# Fitting a nanobody to a KaiC domain-containing protein

Our starting design is a 117-residue nanobody set against a largely helical face of its target, a KaiC domain-containing protein from unclassified Candidatus Bathyarchaeota.

Target, possibly a single domain: MSAIQRVPTGISKLDSLIEGGFPTDSMVLVVGHPGAGKSTLAGQFVYNGAVKSGVKSVYACFAETKDTFFSNMLRFEWDFERLERERRVAVLDLAVTREAGIQTNLNSIMETMSNFKASILVIDSFTAISMALKEYIDSRVMIHLFYRFLKKSNCMSLFIIDQPWGSTAIGERVAEFMADGILHLETYFDEEGTLRRTFNIIKMRGTNHSKSTYEYEISKKGFTLLDLTKMRKP

Starting nanobody: QVQLVESGGGLVQPGGSLRLSCAASRSISDVFYMGWYRQAPGKERESVASHYFLGLKIYADSVKGRFTISRDNAKNTVYLQMNSLKPEDTAVYYCTTEYIDEERESWGQGTQVTVSS

Here is the predicted structure of the unmutated complex.
């Protein structure tokens, strides 16, 4: 009997905390304030999948243009433009086509996933999709149908969720209940005014994951988990 | 509970065309998807074309550019226009649907398509 198949993140410490990687076919949320490093973590995951495991991915850019995404990732020496030429990653520029409507953009994502035969999808950000979907009868129904499509496609997906400054809410209520995993990147200023960055695995279905709080940093090497922190947050 | 009835199959020469129809007993305006699968003798059933919610159409690589899926909500009918048919397209073609409020597929009885000289 085979174990649950998993998609490694290529971030060794993170993989060790989640039994080797994200479950295949899982929907995982990456939640945090602007500037927390959500896109860096997601980009690193896709980059490692492409170069270390030969995995095909789709990265859907809603918040920033494709050129900006390429430029940002190149700061870490992650050449997504080359990966796209080599047909290992498809980067969709949905910030440019936003006015075509949410239905057209969702169709572009699903069609690209199918034609590219990608096994990984990143949506950066799902908050932008969720806001656009409020024009429909029930955004919960639309999110559920999108989830059914991803499951039917045997696709692991990673949704970036923007947490407004001043909010302690981890994510949108519907996505939170439906998600198989939730990663929380929290930034706050401690009592001394120092910016702190902490990482938690809130949820990962079918996984004996670490319940501890870790510090992390964003450097030229990307997202790096630091040793277990003993500091409790307020 | 929904009944799906396929029609339009038959014998056709290579390079020919056929149009399959699938009539549903329930309104198709609220489906998650409707689509066509096919099964050749001794082979597993395979997806041919799907028409998802929001209008997305997905085709198998082997039929892209030759087959077109469409629907007519007023007639509760989905169609498969099959052009430039090849002997490899010979199969029983099945209509399938899944409704938004149900998470199970419903299937028609199938219609035979034979491409032979």

Numbering is sequential along each chain. CDR2 lies across target Asn107, Met110 and Phe149, while CDR1 and CDR3 gather around target Leu145, Arg148 and Lys152. Every structure and outcome here is computed, not measured. Each variant is built on the best so far, the working design.

## Variant 1

Problem: Binder Leu54 touches target Gln103, Leu106, Asn107 and Met142; binder Leu56 touches target Asn107, Met110, Glu111 and Phe149. What does p.Leu54Val/p.Leu56Trp do to complex formation?

Solution: It is predicted to be strongly disfavoured. No reliable pose emerges; valine may reach too little, or tryptophan crowd the helix.

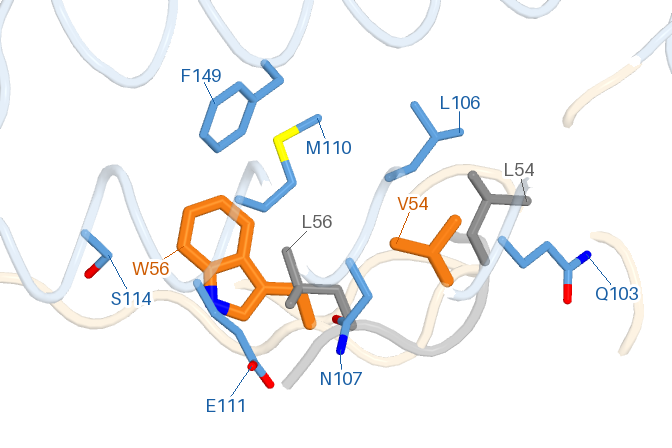
Changes p.Leu54Val/p.Leu56Trp near target Leu106 and Met110, with old side chains gray, new ones orange and target residues blue. The close-ups each come from a single predicted structure, whose polar contacts are dashed; a bond that most other predictions lack is treated as absent in the text.

## Variant 2

Problem: Binder Phe32 rests on target Leu145, Arg148 and Phe149, sharing the last with binder Leu56. Does p.Phe32Trp/p.Leu56Trp improve recognition?

Solution: No, predicted recognition worsens greatly, with no dependable placement. Either tryptophan could be too bulky.

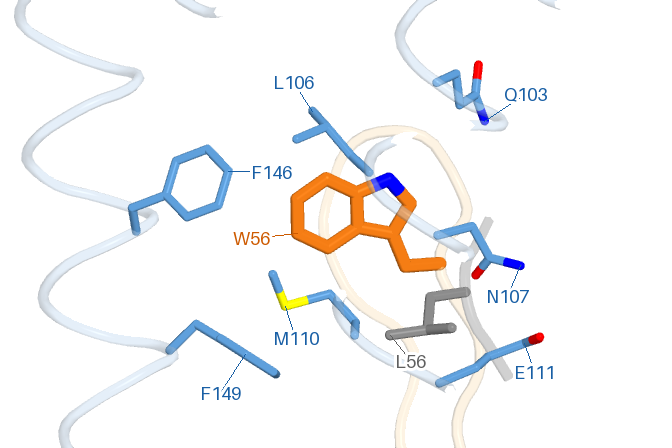
Change p.Leu56Trp beside target Asn107, Met110 and Phe149.

## Variant 3

Problem: Binder Ile58 touches target Ser114 and Phe149; binder Ile100 touches target Leu145 and hydrogen-bonds through backbone to Arg148. Suppose p.Ile58Gln/p.Ile100Arg were present. Would this be a poorer binder?

Solution: No, it is predicted to be better, and both changes carry forward. Gln58 hydrogen-bonds to target Ser114 but leaves Phe149, while Arg100 keeps isoleucine's contacts. Binder Leu54 and Lys64 lose hydrogen bonds. The new bond may help, but neither change is tested alone.

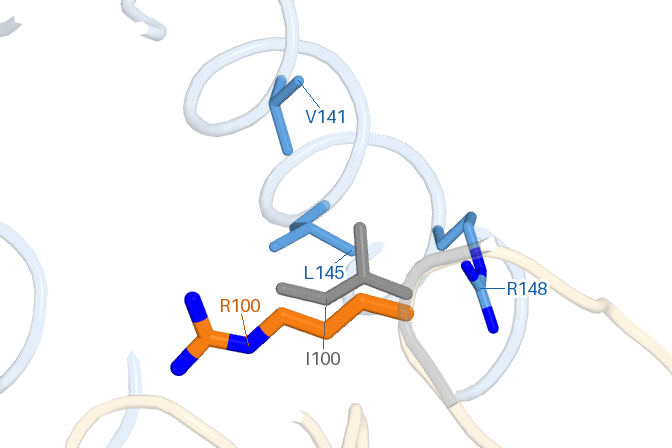
Change p.Ile100Arg beside target Val141, Leu145 and Arg148.

## Variant 4

Problem: Binder Tyr52 lies against target Phe149 and Lys152; binder Glu102 makes a backbone hydrogen bond to target Arg148. How should p.Tyr52Trp/p.Glu102Asp rank against the working design?

Solution: Above it in predicted binding, so both changes stay. Trp52 keeps tyrosine's partners, Asp102 only grazes target Arg148, and binder Glu98 gains a salt bridge to target Lys152. The broader ring or added charge pairing could explain the gain.

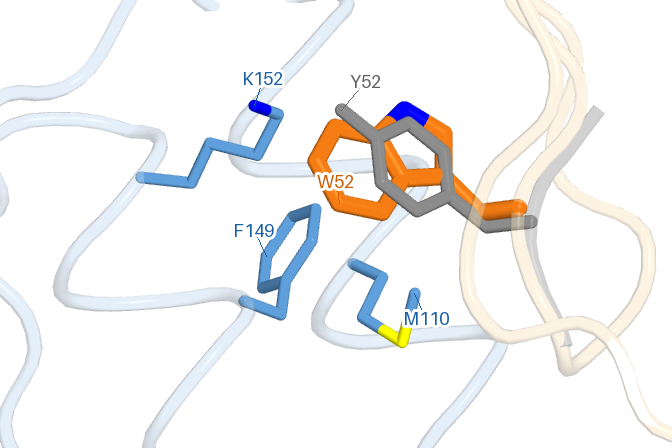
Change p.Tyr52Trp beside target Met110, Phe149 and Lys152.

## Variant 5

Problem: Binder Phe32 meets target Leu145, Arg148 and Phe149; binder Tyr99 has a backbone bond to that arginine. How does p.Phe32Tyr/p.Tyr99Asp affect complex formation?

Solution: The prediction strongly disfavours it and offers no credible pose. Burying a hydroxyl at 32 may be costly, as may losing the ring at 99.

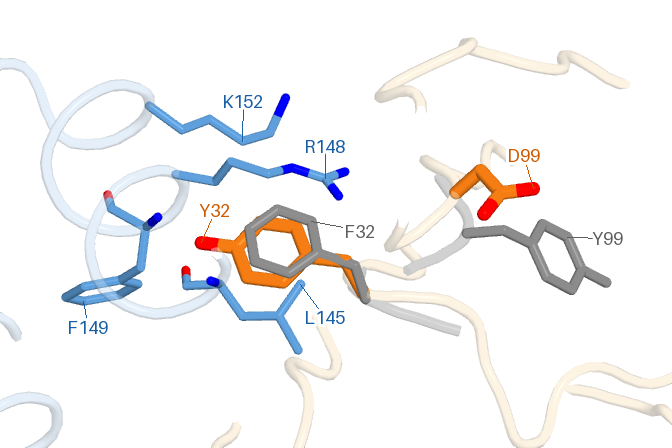
Changes p.Phe32Tyr/p.Tyr99Asp, laid onto the earlier design's pose, near target Leu145 and Arg148.

## Variant 6

Problem: Binder Leu56 now touches target Met110, Glu111, Ser114 and Phe149, the last also met by binder Phe32. Does p.Phe32Ile/p.Leu56Tyr confer better recognition?

Solution: No, modelled recognition falls sharply, leaving the pose uncertain. Perhaps 32 needs its flat ring, or 56 has little room for one.

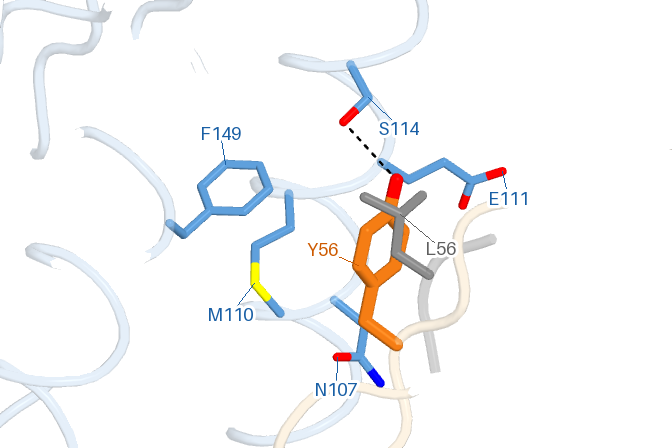
Change p.Leu56Tyr beside target Met110, Glu111 and Phe149.

## Variant 7

Problem: Binder Leu56 spans target Met110 and Phe149, while binder Asp102 grazes target Arg148. Would p.Leu56Ile/p.Asp102Val make a poorer binder?

Solution: Yes, a poorer one is predicted. Ile56 keeps target Met110 and Glu111 but loses Ser114 and Phe149; Val102 remains peripheral. Branching near the backbone may fit poorly at 56.

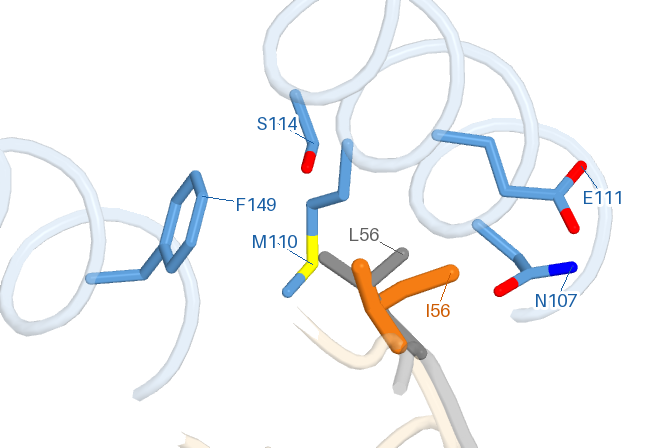
Change p.Leu56Ile near target Met110, Ser114 and Phe149.

## Variant 8

Problem: Take binder Leu56 again, with those same contacts, and binder Tyr99, bonded to target Arg148. Where should p.Leu56Thr/p.Tyr99Ser rank?

Solution: Far below the working design in computed binding. Thr56 hydrogen-bonds to target Asn107 but loses Ser114 and Phe149; Ser99 keeps the backbone bond. Branching at 56 or the missing ring at 99 may be responsible.

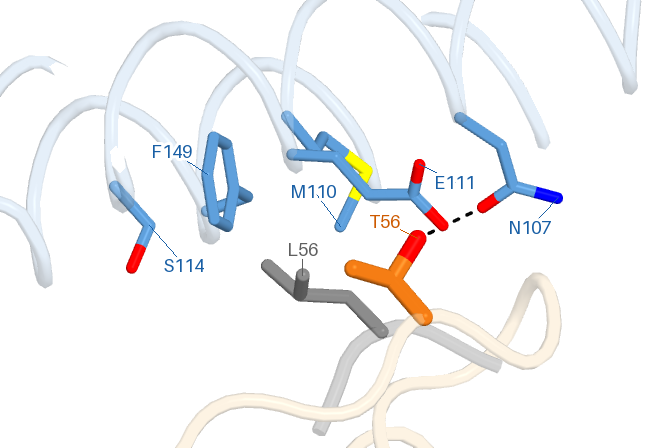
Change p.Leu56Thr near target Asn107, Met110 and Glu111.

## Variant 9

Problem: Starting from the same binder pair and contacts, what do you expect of complex formation with p.Leu56Phe/p.Tyr99Ile?

Solution: It is predicted to be heavily disfavoured. Phe56 retains leucine's partners, but Ile99 scarcely reaches target Arg148, and binder Glu103 loses its hydrogen bond to target His144. CDR3 may have shifted, though the contacts hardly explain so large a drop.

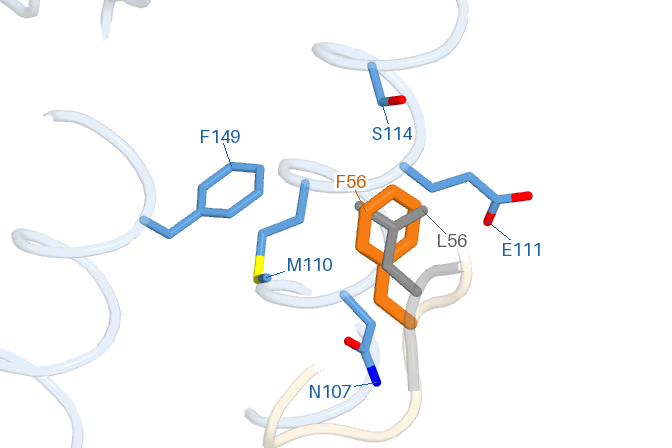
Change p.Leu56Phe beside target Met110, Ser114 and Phe149.

## Variant 10

Problem: Binder Phe53 sits on target Met110 and Leu145; binder Arg100 meets target Leu145 and Arg148. Does p.Phe53Leu/p.Arg100Trp improve recognition?

Solution: No, predicted recognition is much worse, without a trustworthy pose. Lost aromatic packing at 53 and rigid bulk at 100 are both plausible causes.

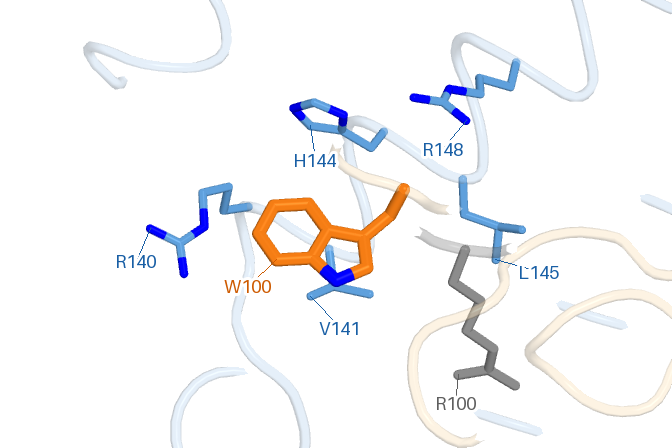
Change p.Arg100Trp near target His144, Leu145 and Arg148.

## Variant 11

Problem: Binder Phe53 covers target Met110 and Leu145, and binder Tyr99 bonds to target Arg148. Suppose we have p.Phe53Trp/p.Tyr99Thr. Is the binder poorer?

Solution: Yes, it is expected to be poorer. Trp53 adds target Phe146 and Phe149, and Thr99 keeps the backbone bond, but binder Leu54 loses target Met110. The larger ring may displace its neighbour, or tyrosine may support CDR3's shape.

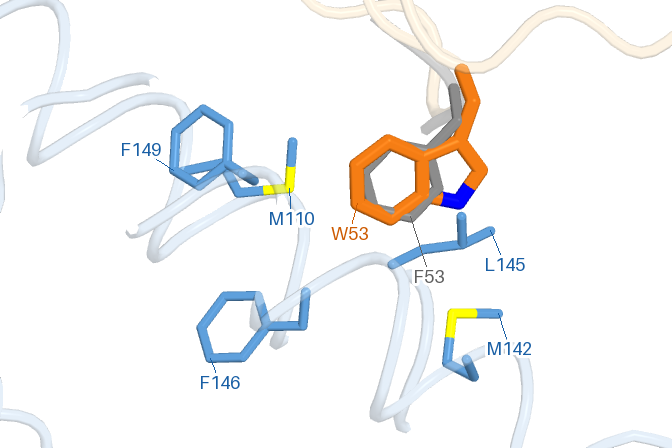
Change p.Phe53Trp among target Met110, Phe146 and Phe149.

## Variant 12

Problem: Binder Leu54 nestles among target Gln103, Leu106, Asn107, Met110 and Met142; binder Glu98 forms salt bridges with target Arg148 and Lys152. How should p.Leu54Lys/p.Glu98Tyr rank?

Solution: Far below the working design in predicted binding, with no convincing placement. Putting charge in a greasy patch and removing an acid from two basic partners could each hurt.

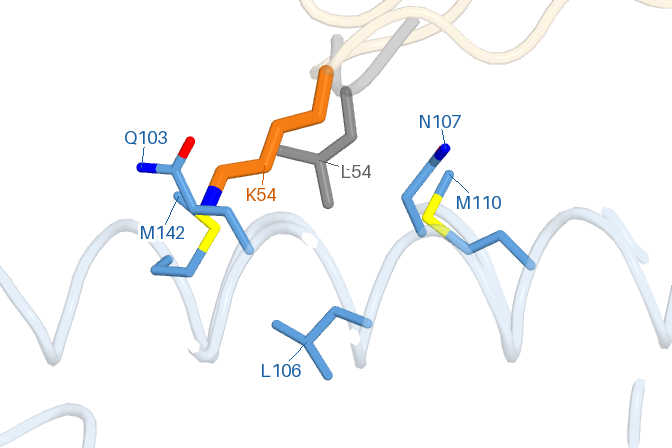
Change p.Leu54Lys, laid onto the earlier design's pose, near target Leu106, Met110 and Met142.

## Variant 13

Problem: Binder Trp52 touches target Phe149 and Lys152; binder Gln58 hydrogen-bonds to target Ser114. What does p.Trp52Tyr/p.Gln58Ile do to complex formation?

Solution: It is predicted to be disfavoured. Tyr52 keeps the same partners, and Ile58 trades the hydrogen bond for target Phe149. Binder Leu54, Leu56 and Glu103 lose contacts, suggesting looser seating.

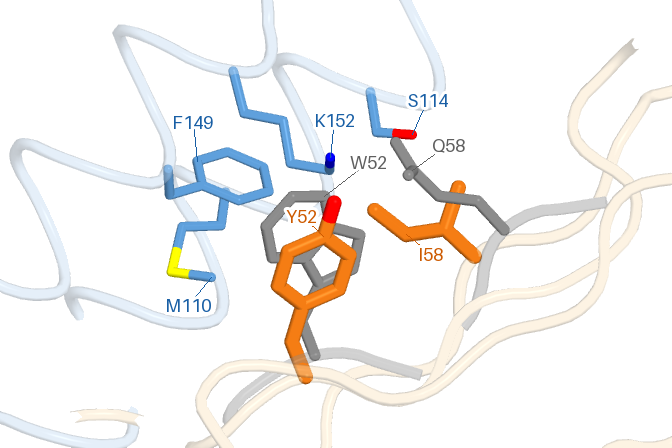
Changes p.Trp52Tyr/p.Gln58Ile near target Ser114, Phe149 and Lys152.

## Variant 14

Problem: Binder Leu56 touches target Met110, Glu111, Ser114 and Phe149, and binder Gln58 bonds to that serine. Does p.Leu56Ala/p.Gln58Ile improve recognition?

Solution: Yes, predicted recognition improves, and this becomes the working design. Ala56 touches target Asn107, Met110 and Glu111, while Ile58 covers target Ser114 and Phe149. Backbone hydrogen bonds link binder Leu54 and Ala56 to target Asn107, and binder Lys57 to target Glu111; binder Lys64 regains target Asn115.

Alanine may let the loop approach the helix while isoleucine covers what leucine vacates. Ile58 also appears in the poorer variant 13, so its company seems to matter.

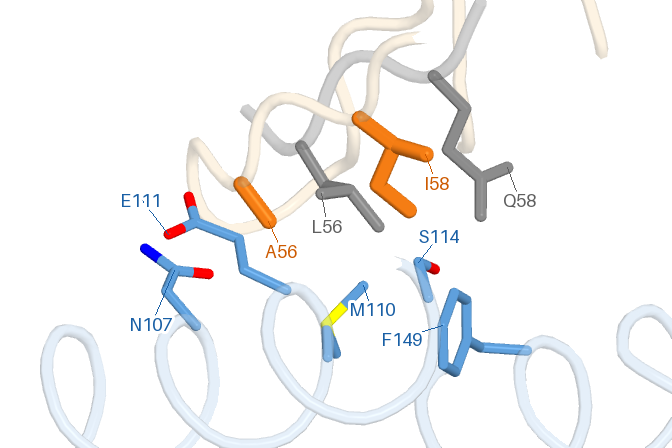
Changes p.Leu56Ala/p.Gln58Ile near target Asn107, Glu111, Ser114 and Phe149.

## Variant 15

Problem: Binder Glu98 pairs with target Arg148 and Lys152; binder Asp102 now has a backbone bond to that arginine. Would p.Glu98Pro/p.Asp102Gly make a poorer binder?

Solution: Yes, a far poorer one is predicted, with no settled pose. Proline cannot form salt bridges, and either change could reshape CDR3.

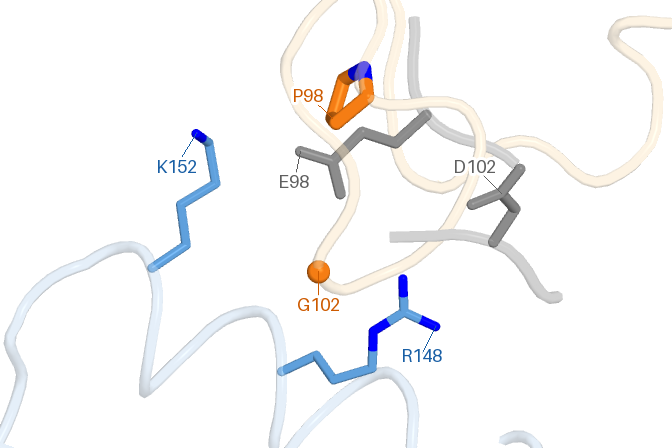
Changes p.Glu98Pro/p.Asp102Gly beside target Arg148 and Lys152.

## Variant 16

Problem: Binder Phe53 now contacts target Met110, Leu145 and Phe146; binder Tyr99 still bonds to target Arg148. Where does p.Phe53Met/p.Tyr99Leu rank?

Solution: Below the working design in modelled binding. Met53 touches target Val141 and Leu145, Leu99 makes no lasting contact, and binder Glu98 loses target Lys152. Removing either ring may unsettle the loops.

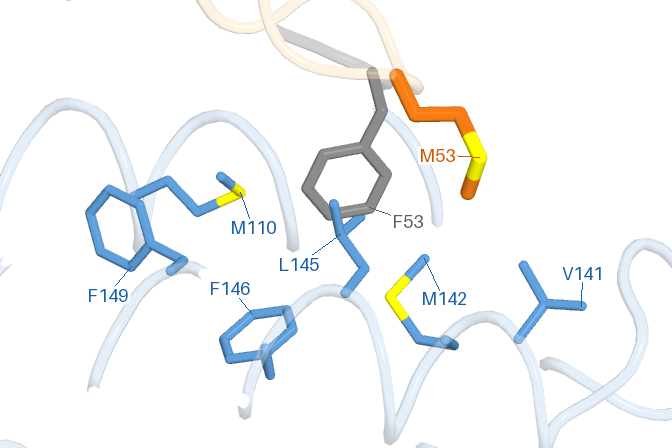
Change p.Phe53Met near target Met110, Val141 and Leu145.

## Variant 17

Problem: Binder Gly55 grazes target Asn107; binder Arg100 meets target Leu145 and Arg148. How does p.Gly55Arg/p.Arg100Ser affect complex formation?

Solution: It is predicted to be disfavoured. Arg55 merely brushes target Gln103, Asn107 and Glu111, and Ser100 keeps arginine's partners. The contacts leave this decline unexplained.

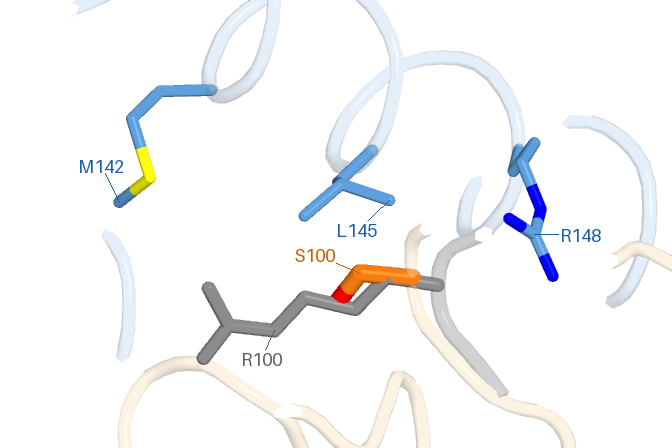
Change p.Arg100Ser beside target Leu145 and Arg148.

## What the target wants

The best design is variant 14, carrying p.Tyr52Trp/p.Leu56Ala/p.Ile100Arg/p.Glu102Asp, with Ile58 restored. It is predicted to bind far better than the start, through a confidently modelled interface.

Final nanobody: QVQLVESGGGLVQPGGSLRLSCAASRSISDVFYMGWYRQAPGKERESVASHWFLGAKIYADSVKGRFTISRDNAKNTVYLQMNSLKPEDTAVYYCTTEYRDDERESWGQGTQVTVSS

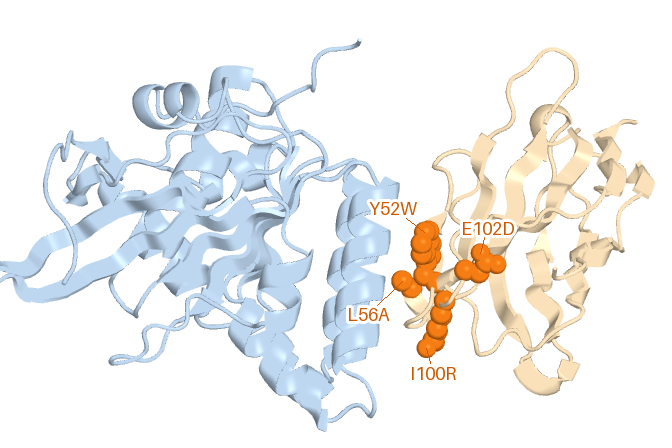
The final complex, with the target pale blue, the binder pale orange and side chains differing from the start as orange spheres.

The predictions favour a hydrophobic centre: aromatic binder Phe32, Trp52 and Phe53 over target Met110, Leu145 and Phe149, flanked by aliphatic binder Leu54 and Ile58. Alongside Ile58, they favour a small Ala56, with CDR2 making backbone bonds to target Asn107 and Glu111. Acidic binder Glu98 and Glu105 complement the basic patch of target Arg148 and Lys152, while binder Tyr99, Arg100 and Asp102 hold that arginine through backbone bonds.

Because changes come in pairs, individual blame remains uncertain. Still, the predictions favour avoiding rings or early branching at binder position 56, charge at 54, loss of the acid at 98, and replacement of Phe32, Phe53 or Tyr99.